# Design review: a minibinder against a Kineosporiaceae putative restriction endonuclease domain-containing protein

Target sequence: MRQQVRIADLPEDSTWPKHEIIDGTLIVTPYAGLPHQAAVGRLHLALAGAAPDGVVVYPGANVRRVADGGESLLIPDVVVARADTTDPTYLAPEDVLVAVEVVSPGSRTMDLVTKRATYAAWGIPAYLVLDLAAPAGEGLTWHGDTSAVAWAVAAVQG

Starting binder, 66 residues: GYEIIIKLPDGSAFVMFFDAGSGLEFTEEEAKAIIIVNAKVILENYELPEEDRKQLEDMVKELESQ

The two are predicted to dock like this:
């Protein structure tokens, strides 16, 4: 019988390390180093400074999803969310506009593959990653085509 | 889905994913606004290579012209 991790199973005093749950599977992330913490702080300030009325930018808010397959809890480094939430402790995925992660080399697959797929499955419209040690490569890259722009244009016009 | 990758001079990179296809409710104006706000935050707070800055600025202008 498969055992699923629930929020109630997490340590009561779990300030460090970060404990996350994806569909009942526990993920434990070590305490971040100073470059990661500085990058999170800078990005949080930039996003908060740009936030319009009706939007709140949280540093590390809990995003909880309950589904037939179990509980999930993710704690993005920064969360851009609608201000009209009703739960004082947890954001629901439908309240989240942007999930933000700052990524170090040791977490790249989790953040670029697994969490990308998870946030997309939750219907969160944007996932912003700041990769602190990105592999060498091209500057600005647009995958798929210009369709993110074309998609937004088509939606406005339709 | 779509992704935009923006390399920064210090060796870091922004990656923006727009993969929402699960049927959750948000308006297309909300999606457009999210793209514009994120792009402007990057433009206003981070150094970009000149060609990447121009390309991102052009994207923002296109979205705002609609």
């Amino acid at each position: 019988m498969r055992q699923q991790v629930r929020i109630a199973d997490l340590p009561e005093d779990s300030t460090w390390p970060k404990h996350e749950i994806i569909d009942g599977t526990l993920i434990v992330t070590p305490y971040a180093g100073l470059p990661h913490q500085a990058a999170v702080g800078r990005l949080h300030l930039a996003l908060a400074g740009a936030a319009p009325d009706g939007v709140v930018v949280y540093p590390g808010a809990n995003v909880r999803r309950v589904a037939d397959g179990g509980e999930s809890l993710l704690i993005p480094d920064v969360v851009v969310a609608r201000a009209d939430t009703t739960d004082p402790t947890y954001l629901a995925p439908e309240d989240v506009l942007v999930a933000v992660e700052v990524v170090s080399p040791g977490s790249r697959t989790m953040d670029l593959v697994t969490k990308r797929a998870t946030y997309a499955a939750w219907g969160i419209p944007a996932y912003l990653v700041l990769d602190l040690a990105a592999p060498a490569g091209e500057g600005l890259t647009w995958h798929g085509d210009t369709s993110a722009v074309a998609w937004a244009v088509a939606a406005v016009q339709g | 889905g779509y992704e935009i990758i923006i390399k920064l001079p210090d060796g870091s990179a922004f990656v923006m994913f727009f993969d929402a296809g699960s049927g959750l409710e948000f308006t297309e104006e909300e999606a457009k606004a999210i793209i514009i706000v994120n792009a402007k935050v990057i433009l206003e707070n981070y150094e970009l290579p000149e060609e990447d800055r121009k390309q991102l600025e052009d994207m923002v202008k296109e979205l705002e012209s609609q």

The site centres on two target strands, Ala126 to Asp131 and Leu140 to His143, and the loop between them. The binder pairs its first strand with the Leu140 strand and its second with the Ala126 strand. Its first helix reaches target Arg42, Ala46 and Leu47, while its second lies over target Leu140 and Trp142.

All structures and outcomes here are computed predictions, assessed at the interface rather than measured. Each candidate is made from, and compared with, the best design so far, called the incumbent.

## 1. Ala13Glu/Gln66Asn

Modelling of Ala13Glu/Gln66Asn indicates impaired binding to the target. In the incumbent, binder Ala13 forms a backbone hydrogen bond with target Asp131, and the binder's terminal Gln66 has no stable contact. The candidate cannot be placed reliably. A glutamate beside Asp131 may be repelled, though the two changes are not separated. The starting design stays.

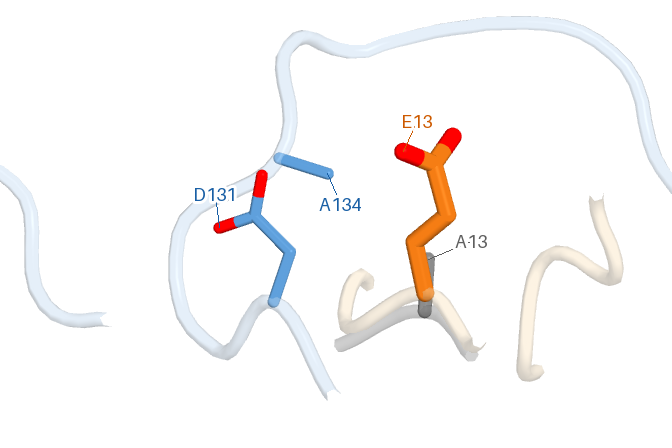
Ala13Glu near target Asp131 and Ala134, with the old side chain gray, the new one orange and target residues blue. Only one of the repeated predictions is pictured each time, with dashes for its possible hydrogen bonds; only those that persist from model to model count as bonds in the text.

## 2. Phe14Met

For Phe14Met, the result is a large loss in predicted binding relative to the incumbent. Binder Phe14, on the second strand, rests against target Leu43, Leu128 and Leu130. With methionine, no dependable complex emerges, suggesting that this leucine cluster needs the shape of a flat ring as well as a nonpolar partner. The change is dropped.

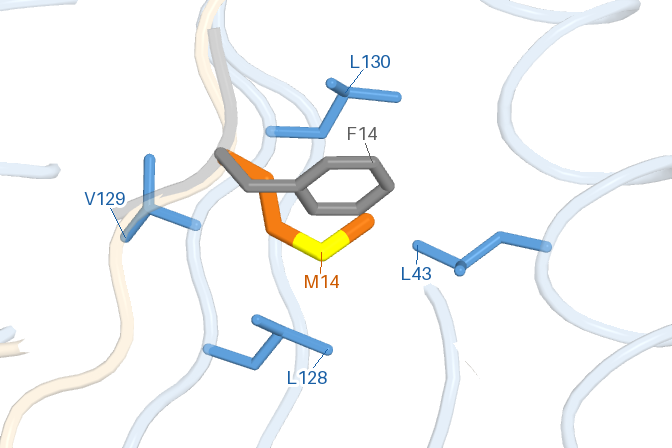
Phe14Met among target Leu43, Leu128 and Leu130.

## 3. Ile4Leu/Phe17Lys

With Ile4Leu/Phe17Lys, the binder is predicted to grip the target far worse. Binder Ile4 touches target Trp142, while Phe17 lies against target Leu112, Arg116, Tyr127 and Val129. The candidate's position is uncertain. Lysine removes a ring and brings positive charge toward Arg116, a plausible cost, although the leucine could also contribute. The incumbent stands.

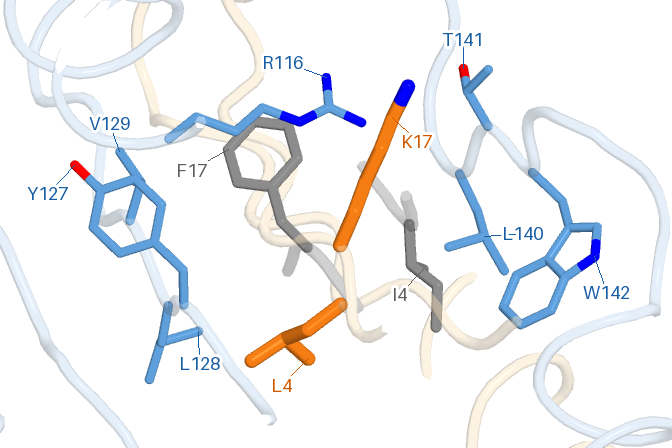
Ile4Leu/Phe17Lys laid onto the earlier design's pose, with target Arg116, Tyr127, Val129 and Trp142.

## 4. Tyr46Phe/Glu62Asp

Tyr46Phe/Glu62Asp is expected to strongly disfavor complex formation. Binder Tyr46, in a loop, meets target Arg42 and Leu43, whereas Glu62 on the second helix has no consistent partner. No reliable arrangement is found for the candidate. Losing the tyrosine hydroxyl may matter, or aspartate may weaken the helix. Neither change is kept.

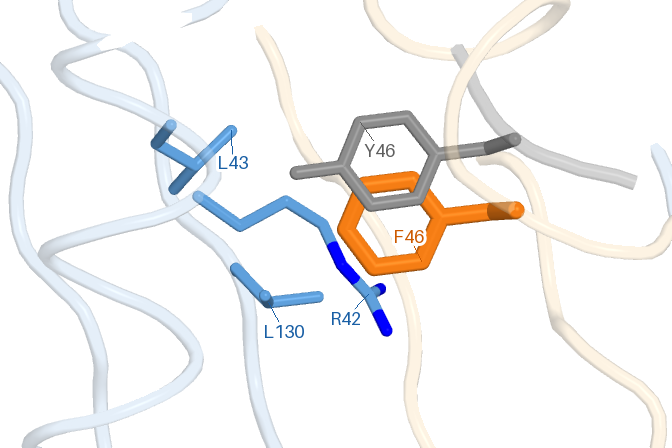
Tyr46Phe beside target Arg42, Leu43 and Leu130.

## 5. Glu29Ile/Ala31Gln

The model's output for Glu29Ile/Ala31Gln is greatly impaired binding. Both positions lie on the binder's first helix, and neither holds a steady target contact in the incumbent. The candidate has no trustworthy placement, and the contacts do not explain the loss. The pair is discarded.

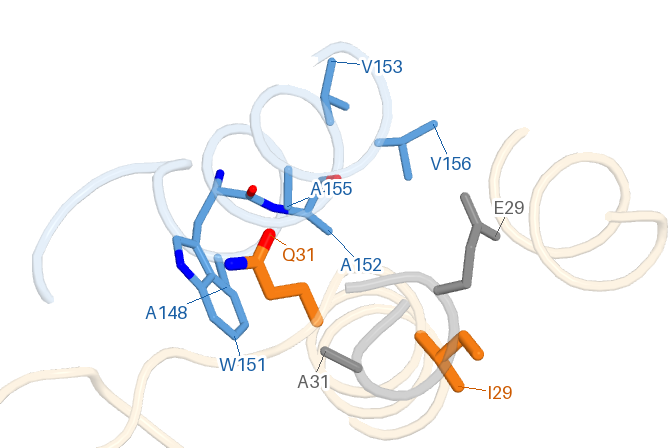
Glu29Ile/Ala31Gln overlaid on the earlier design's pose, with target Trp151, Ala152 and Ala155.

## 6. Glu3Asp/Ala13Thr

When Glu3Asp/Ala13Thr is examined, computed binding falls far below the incumbent's. Binder Glu3 makes a salt bridge with target Arg116 and pairs its backbone with target His143, while Ala13 pairs with target Asp131. The new contacts cannot be established. Aspartate may be too short for the salt bridge, and branched threonine may crowd its neighbours. Both are set aside.

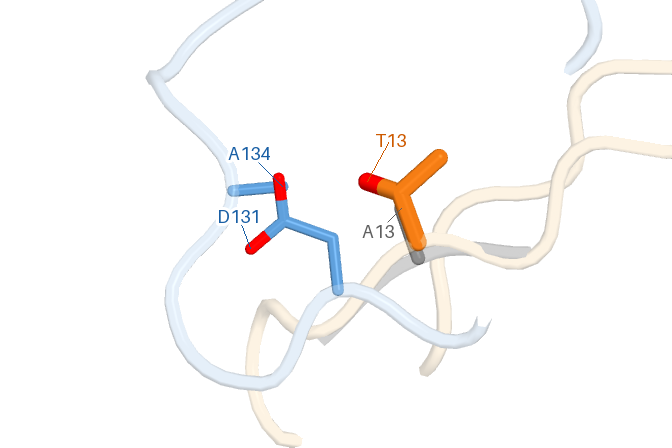
Ala13Thr laid onto the earlier design's pose, near target Asp131 and Ala134.

## 7. Ile6Asn

With Ile6Asn, the modelled grip on the target is much weaker. Binder Ile6, on the first strand, sits against target Leu140, and the asparagine version has no well-defined bound position. A polar amide probably pays to shed its water here without gaining a hydrogen bond from the leucine side chain. Ile6 stays.

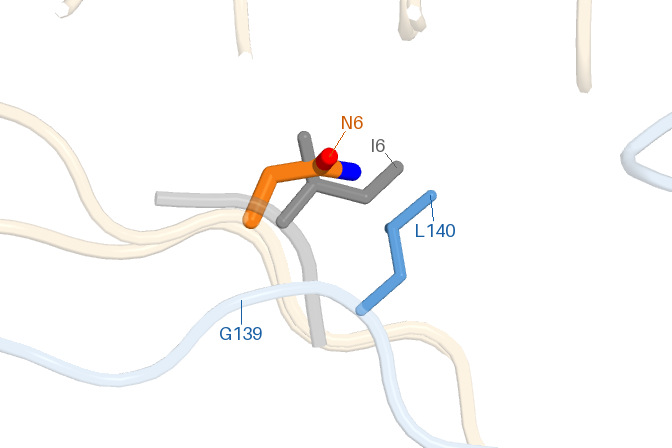
Ile6Asn beside target Gly139 and Leu140.

## 8. Lys7Arg

Lys7Arg is predicted to favor complex formation. Binder Lys7, on the first strand, hydrogen-bonds to the backbone of target Pro135 and lies along Gly137, Glu138 and Gly139. Arginine keeps all of these except the Gly139 contact, so the contacts alone do not explain the gain. Its broad guanidinium group may better suit the loop's backbone carbonyls and acidic Glu138. This candidate becomes the incumbent.

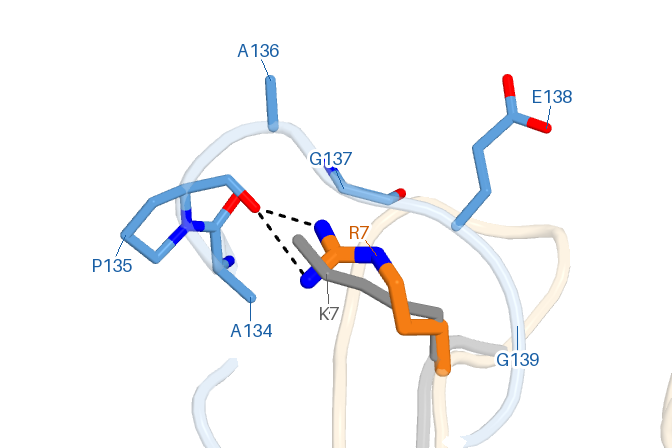
Lys7Arg with target residues Ala134 through Gly139.

## 9. Phe18Thr/Tyr46Phe

Modelling of Phe18Thr/Tyr46Phe gives severely impaired binding. Binder Phe18, on the second strand, covers target Ala126, and Tyr46 contacts target Arg42 and Leu43. The candidate's complex is unresolved. Threonine gives up much nonpolar surface, and Tyr46Phe again appears in a large loss, but neither is tested alone. The Lys7Arg design remains the incumbent.

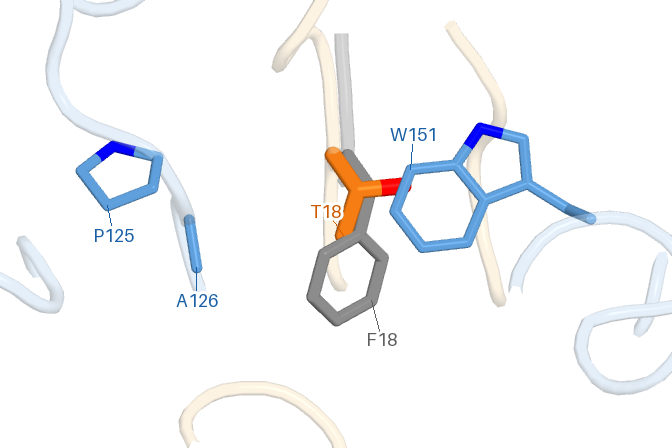
Phe18Thr near target Pro125, Ala126 and Trp151.

## 10. Phe14Tyr/Phe17Tyr

For Phe14Tyr/Phe17Tyr, the predicted result is a large loss of binding against the incumbent. Each change adds a hydroxyl to a second-strand ring, one facing the target's leucine cluster and the other the patch around target Leu112 and Val129. No convincing placement remains. At least one of these sites probably lacks the room or the polar partner a hydroxyl needs. Both phenylalanines are retained.

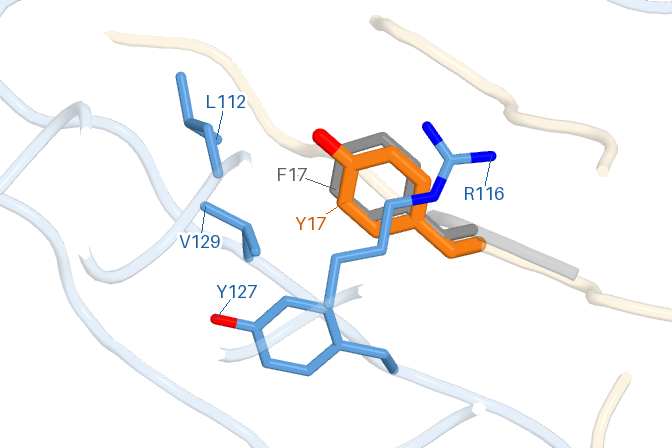
Phe17Tyr among target Leu112, Arg116, Tyr127 and Val129.

## 11. Phe17Arg/Gln66Phe

With Phe17Arg/Gln66Phe, the binder is expected to hold the target less well. Binder Arg17 keeps the backbone hydrogen bond to target Tyr127 but loses the ring's packing with Leu112, Tyr127 and Val129. It still touches target Arg116, now placing like charges together.

Binder Gln66 only grazes target Ala152 in the incumbent, whereas Phe66 settles against target Val153 and Val156. Binder Tyr2 and Phe26 also gain contact with target Trp151. These additions apparently fail to offset the cost at position 17, and the candidate is dropped.

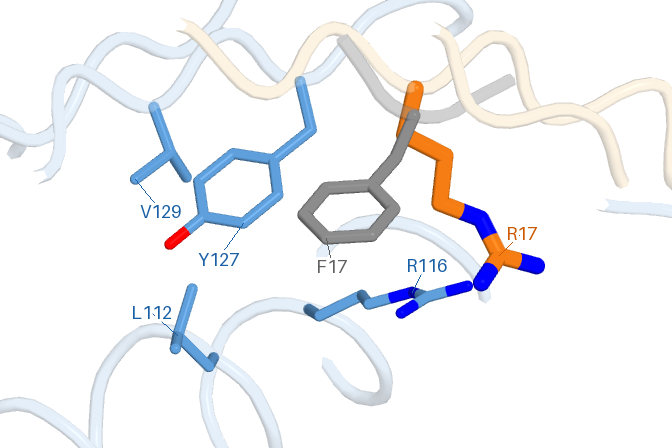
Phe17Arg with target Leu112, Arg116, Tyr127 and Val129.

## 12. Ser12Asp/Val15Ser

Ser12Asp/Val15Ser is computed to strongly disfavor complex formation. On the binder's second strand, Ser12 touches target Leu132 and Val15 pairs its backbone with target Val129. The candidate cannot be positioned with confidence. Aspartate adds negative charge near target Asp131, and serine supports a strand less well than valine, so either could disturb the pairing. The incumbent is unchanged.

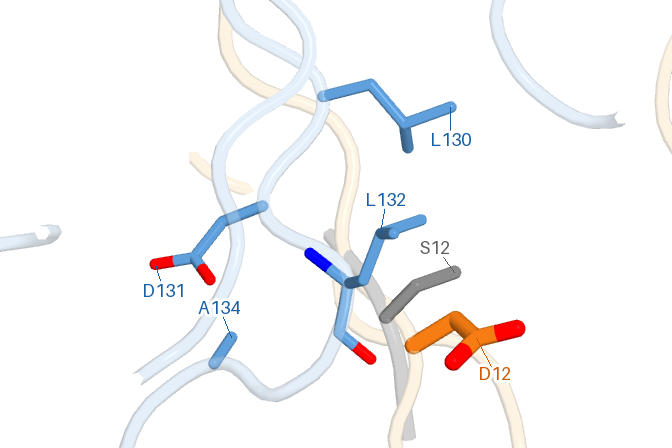
Ser12Asp overlaid on the earlier design's pose, near target Asp131 and Leu132.

## 13. Asn45Val/Leu63Tyr

The model's output for Asn45Val/Leu63Tyr is much poorer binding. Binder Asn45, on the first helix, has a backbone hydrogen bond to target Arg42 and touches Ala46. Binder Leu63, on the second helix, meets target Ala152. The new geometry is uncertain, but valine may suit the helix poorly, or tyrosine may be too bulky. Neither is carried forward.

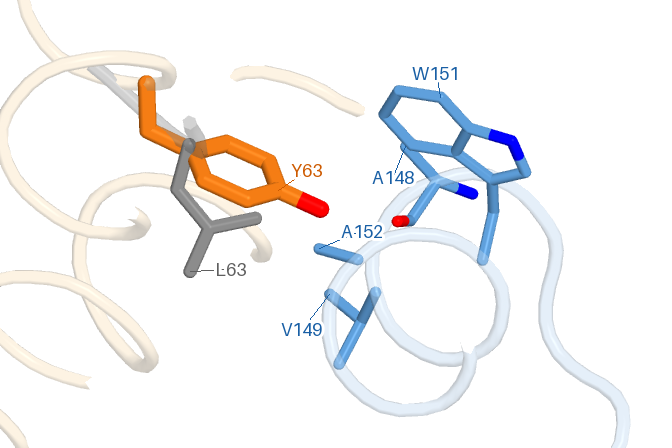
Leu63Tyr laid onto the earlier design's pose, near target Ala148, Trp151 and Ala152.

## 14. Arg7Met/Met16Ala

When Arg7Met/Met16Ala is examined, predicted binding drops far below the incumbent's. Binder Arg7 hydrogen-bonds to the backbone of target Pro135, and Met16 lies against target Leu128. No reliable complex is obtained. Methionine at position 7 has neither charge nor a side-chain hydrogen-bond donor, and alanine at 16 may leave a gap; either could account for the loss. Both are rejected.

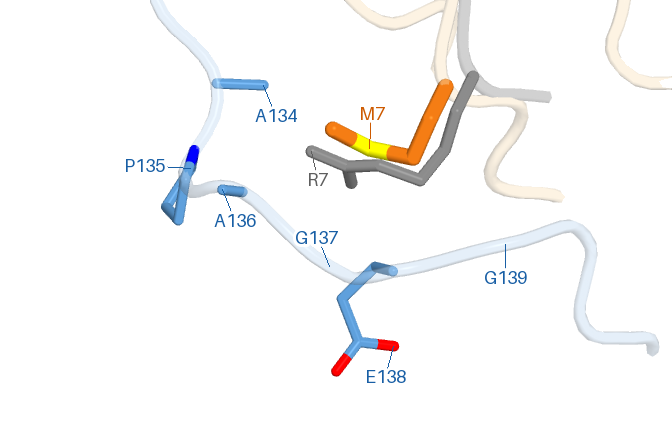
Arg7Met with target residues Ala134 through Gly139.

## 15. Ile4Leu/Val37Tyr

With Ile4Leu/Val37Tyr, the binder is predicted to grip the target far better. Binder Val37, on the first helix, has no lasting target contact. Tyr37 reaches target Leu47, Ala50, Ala51, Pro52 and Val80, and hydrogen-bonds to the Leu47 backbone. Binder Leu4 contacts target Trp142, as isoleucine does. Elsewhere, binder Arg7 gains a backbone hydrogen bond with target Gly139, and binder Tyr2 loses contact with target Thr146.

Tyrosine suits a nonpolar patch with an accessible backbone group, making it the likelier source of the gain, though it is not tested alone. Leucine's presence here also points to Phe17Lys as the main problem in candidate 3. Both changes enter the incumbent.

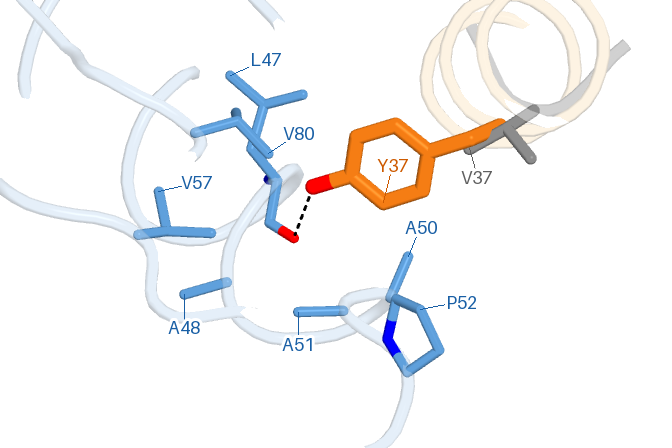
Val37Tyr among target Leu47, Ala50, Ala51, Pro52 and Val80.

## 16. Lys32Arg/Asp58Glu

Lys32Arg/Asp58Glu is expected to leave complex formation about the same. Neither lysine nor arginine at binder position 32 engages the target steadily. On the second helix, Asp58 has no regular partner, and Glu58 only brushes target Gln157. Both changes preserve charge at peripheral positions, which probably explains the parity. The incumbent is kept.

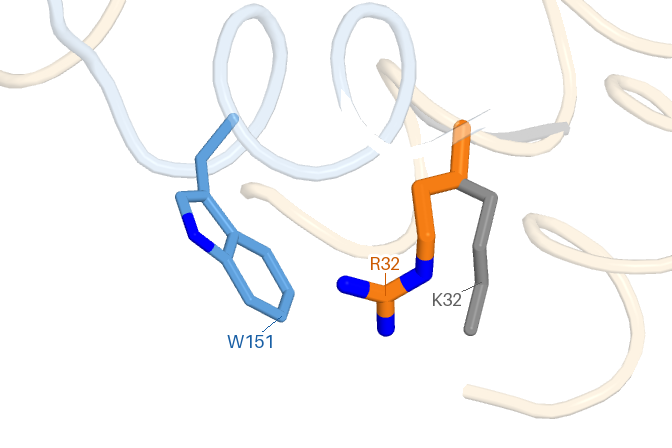
Lys32Arg with target Trp151.

## The resulting design

The best design overall is candidate 15, which carries Ile4Leu/Lys7Arg/Val37Tyr and is predicted to bind far better than the start.

Final sequence: GYELIIRLPDGSAFVMFFDAGSGLEFTEEEAKAIIIYNAKVILENYELPEEDRKQLEDMVKELESQ

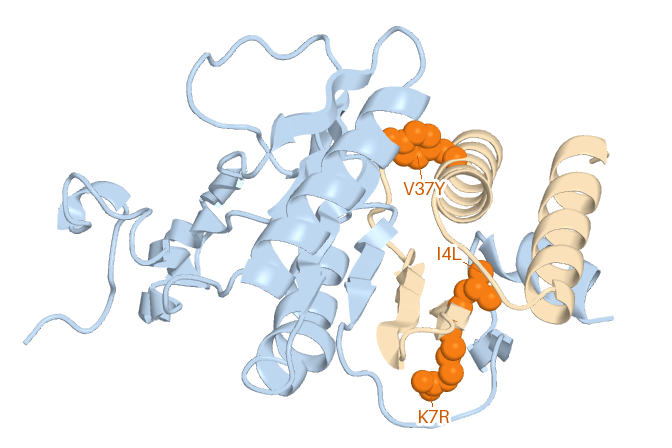
The whole final complex, with the target pale blue, the binder pale orange and the side chains of Ile4Leu/Lys7Arg/Val37Tyr as orange spheres.

## What this target wants from a binder

The predictions favor backbone pairing along both target strands, through binder positions 3, 5 and 7 and positions 13, 15 and 17, supported by closely fitting nonpolar side chains. Single changes give the clearest evidence for binder Phe14 in the target's leucine cluster and Ile6 against target Leu140. Paired changes suggest keeping binder Phe17, Met16, Phe18 and Tyr46, a small residue at 13, and Glu3 opposite target Arg116.

They also favor arginine at binder position 7, beside the target's Pro135 loop, and tyrosine at 37, reaching the patch around target Leu47 and Pro52, together with leucine at 4 against target Trp142.

The predictions argue against a polar amide at binder position 6 or methionine at 14. With less certainty, they discourage positive charge at 17, acids near target Asp131, and adding hydroxyls to the rings at 14 and 17. The favored approach is to preserve the second strand's nonpolar core and extend contact from the first helix onto uncovered target surface.